# A minibinder along the strands of IscA

The starting design was a 66-residue minibinder with a helix and three strands, modelled against IscA, an iron-binding protein of Fe-S cluster assembly from Acidimicrobiales.

Target: MLQCTPAAAATLEAVRQQNDIPDGHGVRLFPAPAPEGEVGLGIDFAAEPQADDVVTEQHGTTLMVDGQINDQLDGLTLDVVPDPSQDGNGAPQLVLRSPEG

Starting design: SSEAFKEMAKRANEKAKELRKELEKELGEPVELIFYIIFEDPKGEPYAVLFNFRYKGRPAVVKFYP

Here is the predicted structure of the unmutated complex.
């Protein structure tokens, strides 16, 4: 399943609050149309999961992964950018890491 | 690598400014970058970026930056 570090969970919670997204919203990952007819990855805050979502709670953050893409995200980790250049005026920087082999 | 990741983050910041400008022009509405995600392959090399923008309280635009 998709994993999320404590730092990433804290960052996403800060983003939720900064954007006035209601308490109880989790983070949903879903297949989204990409240019040239490919399937990309979408991510957004959501109040509740869809019927086929794989739901986990990690470090206080609810992750809702669409069942169609859950296998593709298996073993990946959502983390925080190691050296963000933000000074508080820019958007948070996240990374989706593959497991170290 | 750490250096490749830092370079991708720098390019992502620059690209986000360009994309925001283009989206605001096309949509006629203010657009905010909420966050972006850098994708790393199993060797740890960054290969794509997903930008999460928002306008009128709705999520917008998923882009990959090779």
């Amino acid at each position: 399943m998709l994993q999320c570090t404590p730092a990433a969970a804290a960052t996403l919670e800060a983003v939720r609050q900064q954007n006035d997204i209601p308490d109880g919203h989790g983070v949903r990952l879903f297949p989204a149309p990409a240019p040239e007819g490919e399937v990309g990855l979408g991510i957004d805050f959501a109040a509740e999961p869809q019927a086929d979502d794989v739901v986990t709670e990690q470090h206080g953050t609810t992750l809702m992964v669409d069942g169609q893409i859950n296998d593709q995200l298996d073993g990946l980790t959502l983390d925080v950018v190691p050296d963000p250049s933000q000074d508080g005026n820019g958007a948070p920087q996240l990374v989706l890491r593959s497991p170290e082999g | 690598s750490s250096e490749a990741f830092k370079e991708m983050a720098k390019r992502a910041n620059e690209k986000a400014k360009e994309l925001r400008k283009e989206l605001e022009k096309e949509l006629g509405e203010p657009v905010e970058l909420i966050f972006y995600i850098i994708f790393e392959d199993p060797k740890g090399e960054p290969y794509a970026v997903l930008f999460n923008f928002r306008y009128k309280g709705r999520p917008a635009v998923v882009k990959f930056y090779p």

The binder's first strand paired with the target's backbone at Pro92, Leu94 and Leu96. Along it, Phe35, Ile37 and Phe39 covered a hydrophobic surface that included the target's Leu41, Ile43, Leu94 and Leu96, while Glu40 formed a salt bridge with its Arg97. The second strand met the target from Leu41 to Asp44, and the helix rested Phe5 on the target's Val81 and Val95.

All structures and outcomes here were computed, and none was checked by experiment. Each mutant was built on, and compared with, the best design up to that point, called the working design.

## The polar patch and the aromatic pair

We began with N52I, at a second-strand asparagine that hydrogen-bonded to the backbone of the target's Ile43. The mutant ranked worse, and no reliable placement emerged for it. An isoleucine side chain cannot form that bond, which may have helped position the strand.

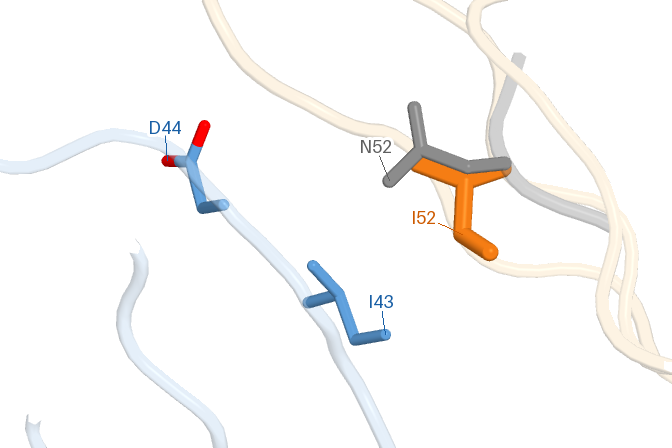
N52I beside the target's Ile43 and Asp44, with the old side chain gray, the new one orange and target residues blue. The close-ups each come from a single predicted structure, whose polar contacts are dashed; a bond that most other predictions lack is treated as absent in the text.

R54E reversed the charge of an arginine that formed a salt bridge with the target's Asp44. This was predicted to impair binding, and the complex could not be modelled with confidence. Presumably an attraction had become a repulsion.

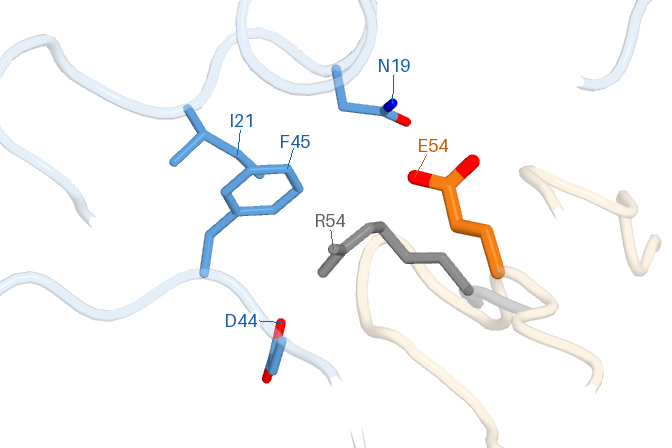
R54E with the target's Asn19, Ile21, Asp44 and Phe45.

F35Y added a hydroxyl to the ring lying against the target's Ile43, Pro92 and Leu94. The prediction was that it was deleterious. The binder's placement was uncertain, but a hydroxyl is generally costly to bury among nonpolar groups.

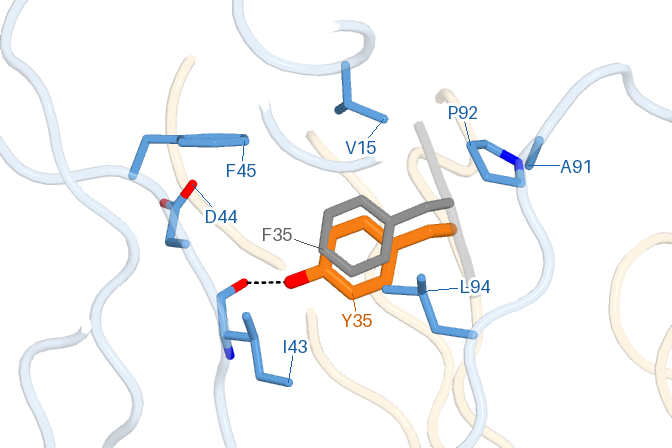
F35Y amid target residues including Ile43, Pro92 and Leu94.

F39Y made the same substitution where the ring touched the target's Leu41 and Leu96. It too ranked worse, without a trustworthy model of the complex. Leucine side chains offer a hydroxyl no partner, which could be the reason.

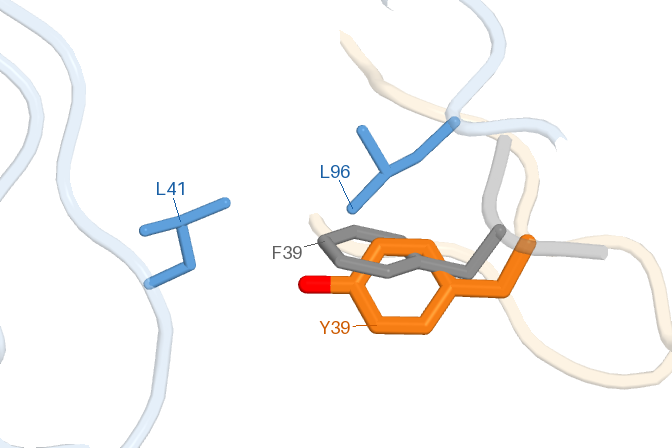
F39Y next to the target's Leu41 and Leu96.

## Around the target's Leu41

On the binder's third strand, K63N replaced a lysine with no consistent target contact. The mutation was predicted to be beneficial and entered the working design. Asn63 only grazed the target's Leu41, but the binder's Leu50 now reached the target's Ile43, and Phe35 reached its Leu12. The shorter, uncharged side chain may have let the surfaces settle closer.

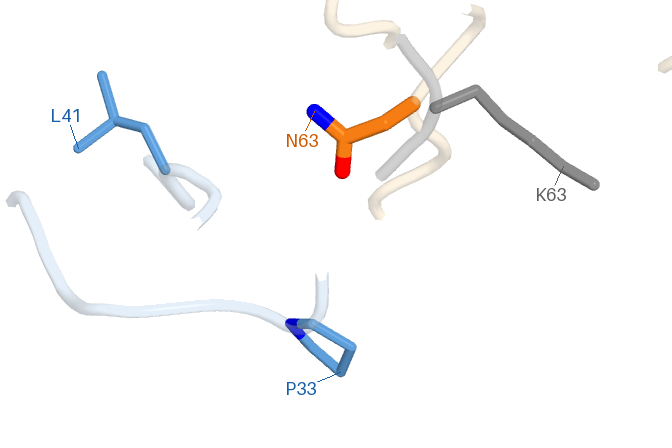
K63N near the target's Pro33 and Leu41.

L50F enlarged the leucine now resting on the target's Leu41 and Ile43. This mutant ranked far worse. The ring lay against the target's Gly40 and Leu41 and no longer met Ile43, suggesting that it did not fit the leucine's space.

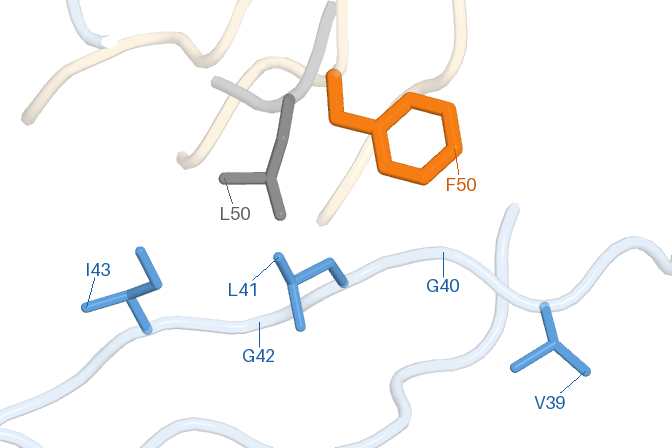
L50F along the target's Val39 to Ile43.

## The paired strand and its surroundings

Y36S removed a ring that packed against and hydrogen-bonded to the target's Gln93, at a position whose backbone paired with the target's Pro92 and Leu94. It was predicted to improve binding, and serine was carried forward. The pairing survived, the Gln93 contacts went, and Asn13 in the binder's helix gained a hydrogen bond to the target's Ser85, although Phe35 lost the target's Leu12 and Pro92. Less bulk may have allowed the helix to approach that loop.

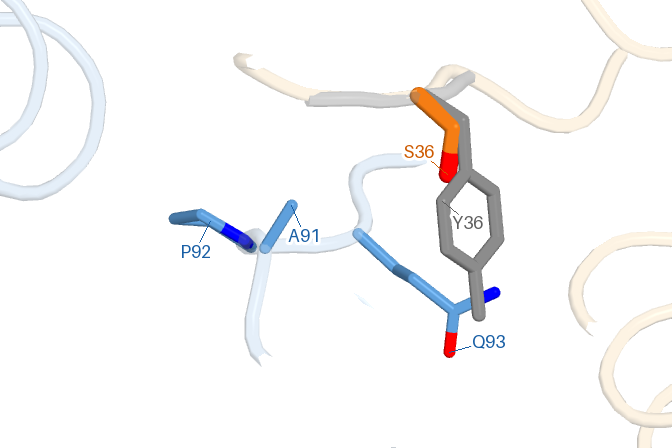
Y36S beside the target's Ala91, Pro92 and Gln93.

E32K reversed a charge that only brushed the target's Asn19. The resulting design ranked better, so the working design became E32K/Y36S/K63N. Lys32 hydrogen-bonded to Asn19, while the binder's Ile34, Phe35 and Tyr65 picked up the target's Phe45, Leu12 and Ala34, respectively. Lysine's reach probably helped, and its charge may suit this acidic target.

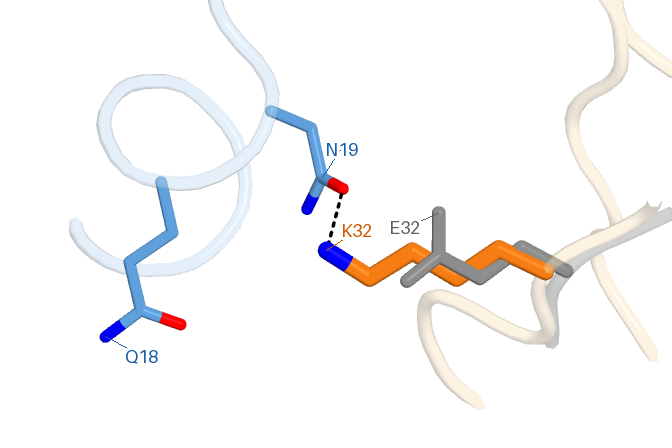
E32K with the target's Gln18 and Asn19.

In the helix, K6R exchanged a lysine that had no lasting hold on the target. The prediction was neutral, and lysine stayed. Arginine found no steady partner either, as might be expected of a like-for-like swap at the margin of the interface.

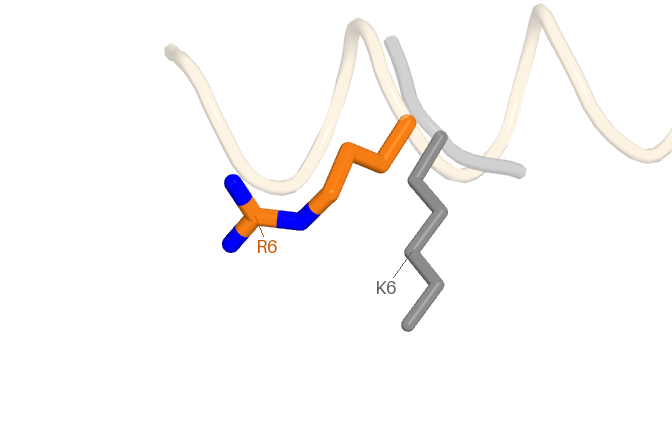
K6R, with no target residue close enough to be drawn.

I38W put a large ring where the binder's backbone paired with the target's Leu94 and Leu96. It was predicted to be damaging. Trp38 kept the pairing, hydrogen-bonded to the target's Gln93 and touched its Val95, but the binder's Phe5 lost both Val81 and Val95. The new contacts seem to have come at the helix's expense.

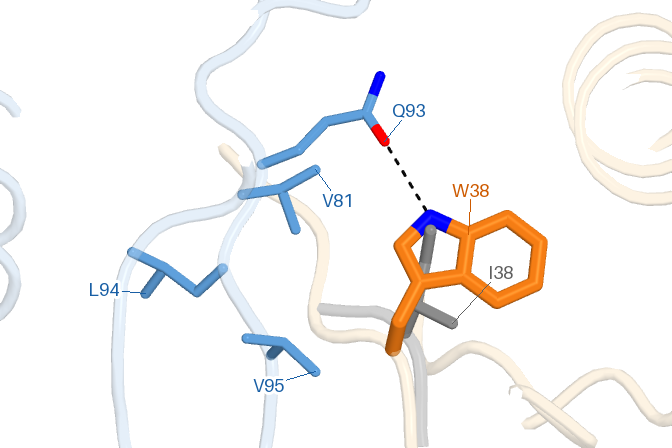
I38W among the target's Val81, Gln93, Leu94 and Val95.

I38L changed only the branching of that same paired residue. This ranked much worse. The backbone bonds remained, while the binder's Ile34 lost the target's Phe45 and Phe35 lost its Leu12. Size alone cannot explain this. Isoleucine branches at the beta carbon, which favors strands, and neither leucine nor tryptophan shares that feature.

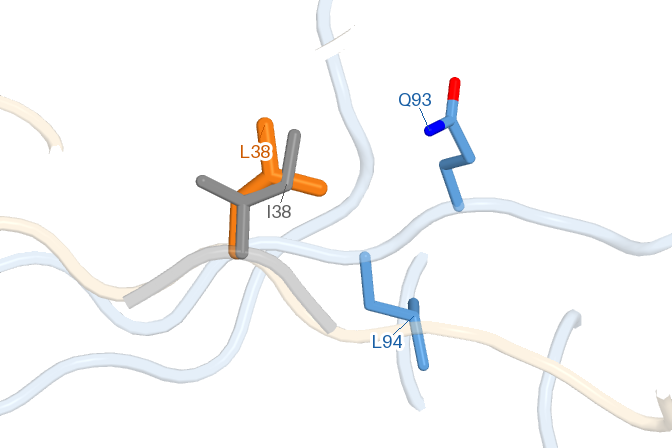
I38L beside the target's Gln93 and Leu94.

## The second strand

R54D placed a short acid where arginine bridged to the target's Asp44. The mutation was predicted to be strongly deleterious. Asp54 held no steady contact, and the binder's Ile34 came away from the target's Val15 and Phe45. As with glutamate, repulsion probably compounded the loss of the salt bridge.

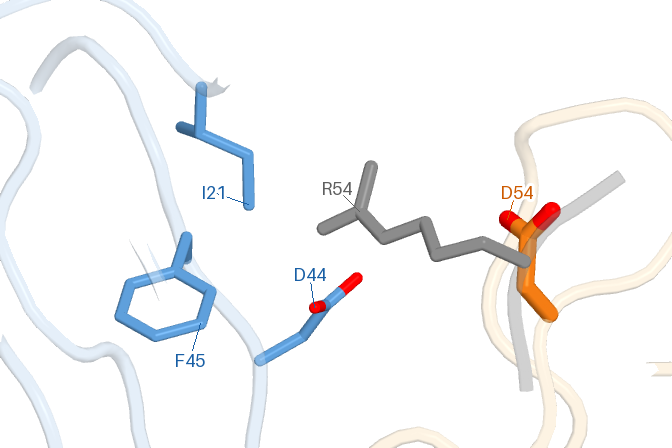
R54D with the target's Ile21, Asp44 and Phe45.

L50F was then tried in the current working design, where the leucine lay over the target's Gly42 and Ile43. Again it ranked far worse. The ring sat on the target's Gly40 and Leu41, and despite gains elsewhere, the binder's Ile34 lost the target's Val15 and Phe45. Seeing the same placement in both backgrounds supported the idea of a poor fit.

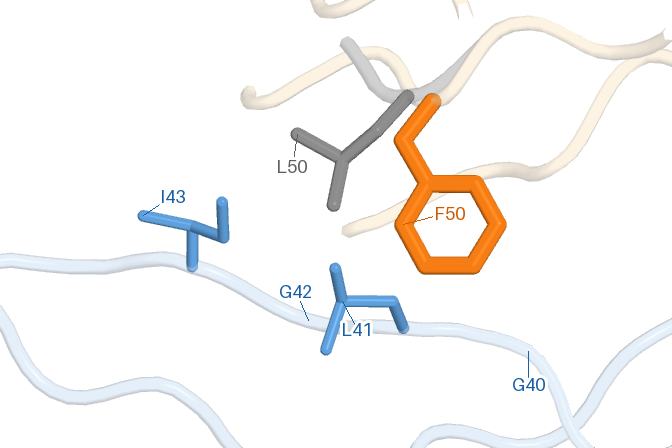
L50F against the target's Gly40, Leu41, Gly42 and Ile43.

## The Pro92 loop and the Asp44 patch

S36T added a methyl group to the serine whose backbone paired with the target's Pro92 and Leu94. It was predicted to impair binding. The pairing held, but Phe35 traded the target's Phe45 for Val15 and Pro92, Leu50 lost its Gly42, and Asn52 lost a hydrogen bond to its Asp44. Since serine outranked both tyrosine and threonine, small size seemed to matter more here than strand preference.

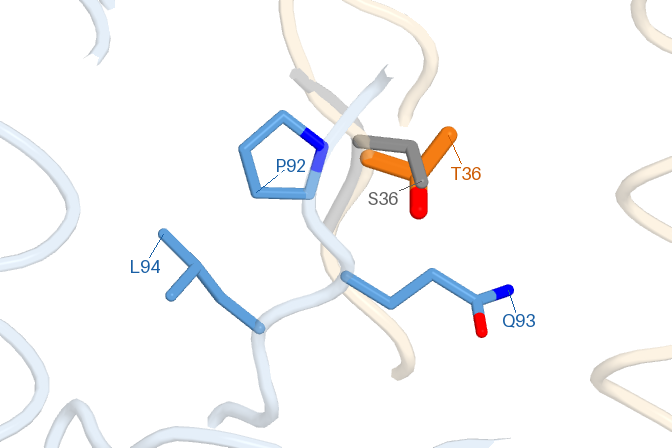
S36T beside the target's Pro92, Gln93 and Leu94.

L33Q put a polar side chain in place of a leucine touching the target's Asn89 and Ala91. This was predicted to be tolerated, with no clear gain, and was not kept. Gln33 had no regular partner. The binder's Ser36 exchanged its pairing for a backbone bond to the target's Gln93, while Phe5 gained the target's Pro84 and Gln93. Gains and losses may have cancelled.

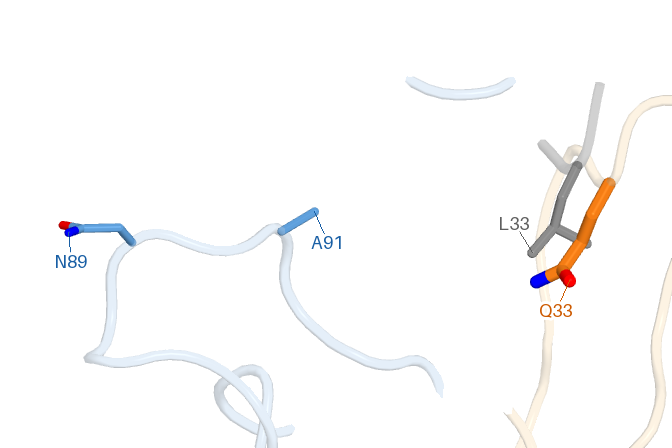
L33Q near the target's Asn89 and Ala91.

R54Q offered an uncharged, polar replacement for the arginine paired with the target's Asp44. The mutant ranked worse. Gln54 made only a glancing contact with the target's Asn19, and the binder's Ile34 again lost the target's Val15 and Phe45. Glutamine brings no repulsion, so the salt bridge itself appeared to be valuable.

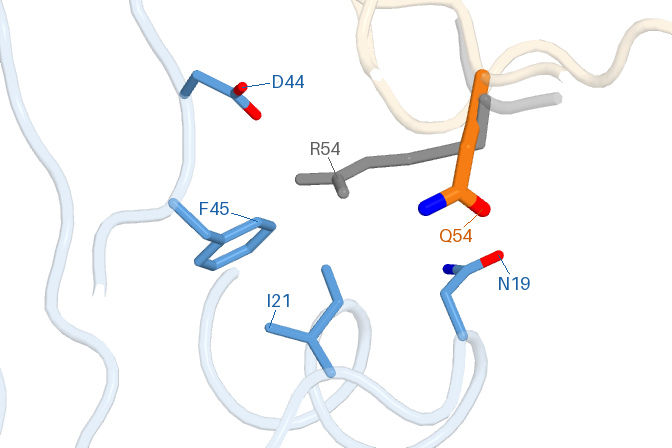
R54Q with the target's Asn19, Ile21, Asp44 and Phe45.

L33H introduced an imidazole ring at the leucine resting on the target's Asn89 and Ala91. It was predicted to be advantageous and joined the working design. His33 made no consistent target contact. In the helix, Phe5 gained the target's Pro84 and Gln93 and Ala9 gained Pro84, while Ile34 and Phe35 gave up some hydrophobic packing. Glutamine had produced a similar shift, so the contacts do not explain why histidine did better.

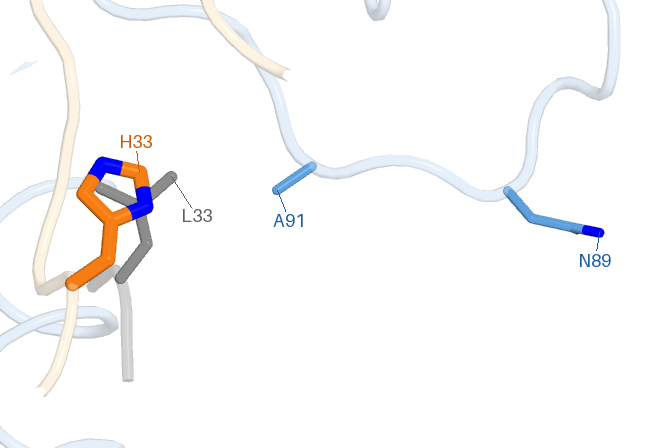
L33H near the target's Asn89 and Ala91.

## The complex as a whole

The best design overall was E32K/L33H/Y36S/K63N. It ranked far better than the start, and its interface was predicted with confidence.

Final design: SSEAFKEMAKRANEKAKELRKELEKELGEPVKHIFSIIFEDPKGEPYAVLFNFRYKGRPAVVNFYP

In this model the binder's Asn63 hydrogen-bonded to the backbone of the target's Leu41, and Ser36 made a backbone bond to its Gln93. The binder's Phe5, Lys6 and Ala9 all rested on the target's Pro84.

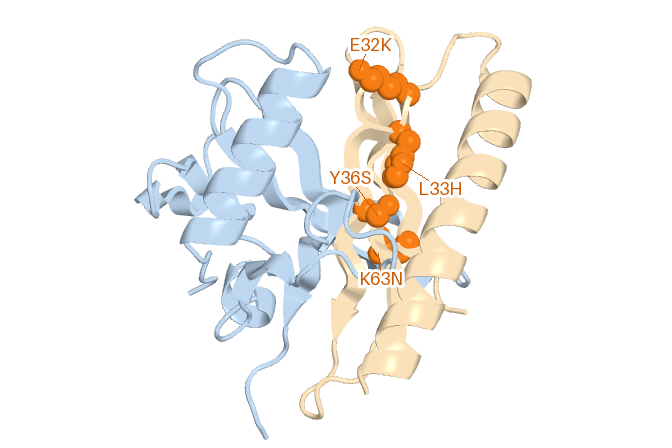
The final complex, with the target pale blue, the binder pale orange and the side chains that differ from the start as orange spheres.

## What the predictions favor

The predictions favored a binder strand paired with the target's backbone around Leu94 to Ser98, with isoleucine at binder position 38 and a small serine at 36. The target's hydrophobic surface suited phenylalanine at 35 and 39 and leucine at 50. Its Ile43 backbone and Asp44 called for a hydrogen-bonding asparagine at 52 and a positively charged arginine at 54. Binder Phe5, Ile37 and Glu40 kept contacts with the target, but were never varied.

The predicted gains came around this core, from serine at 36, lysine at 32 reaching the target's Asn19, asparagine at 63 beside its Leu41, and histidine at 33. The predictions argued against hydroxyls on the rings at 35 and 39, extra bulk at 36 or 50, leucine or tryptophan at 38, a nonpolar residue at 52, and an acidic or neutral residue at 54.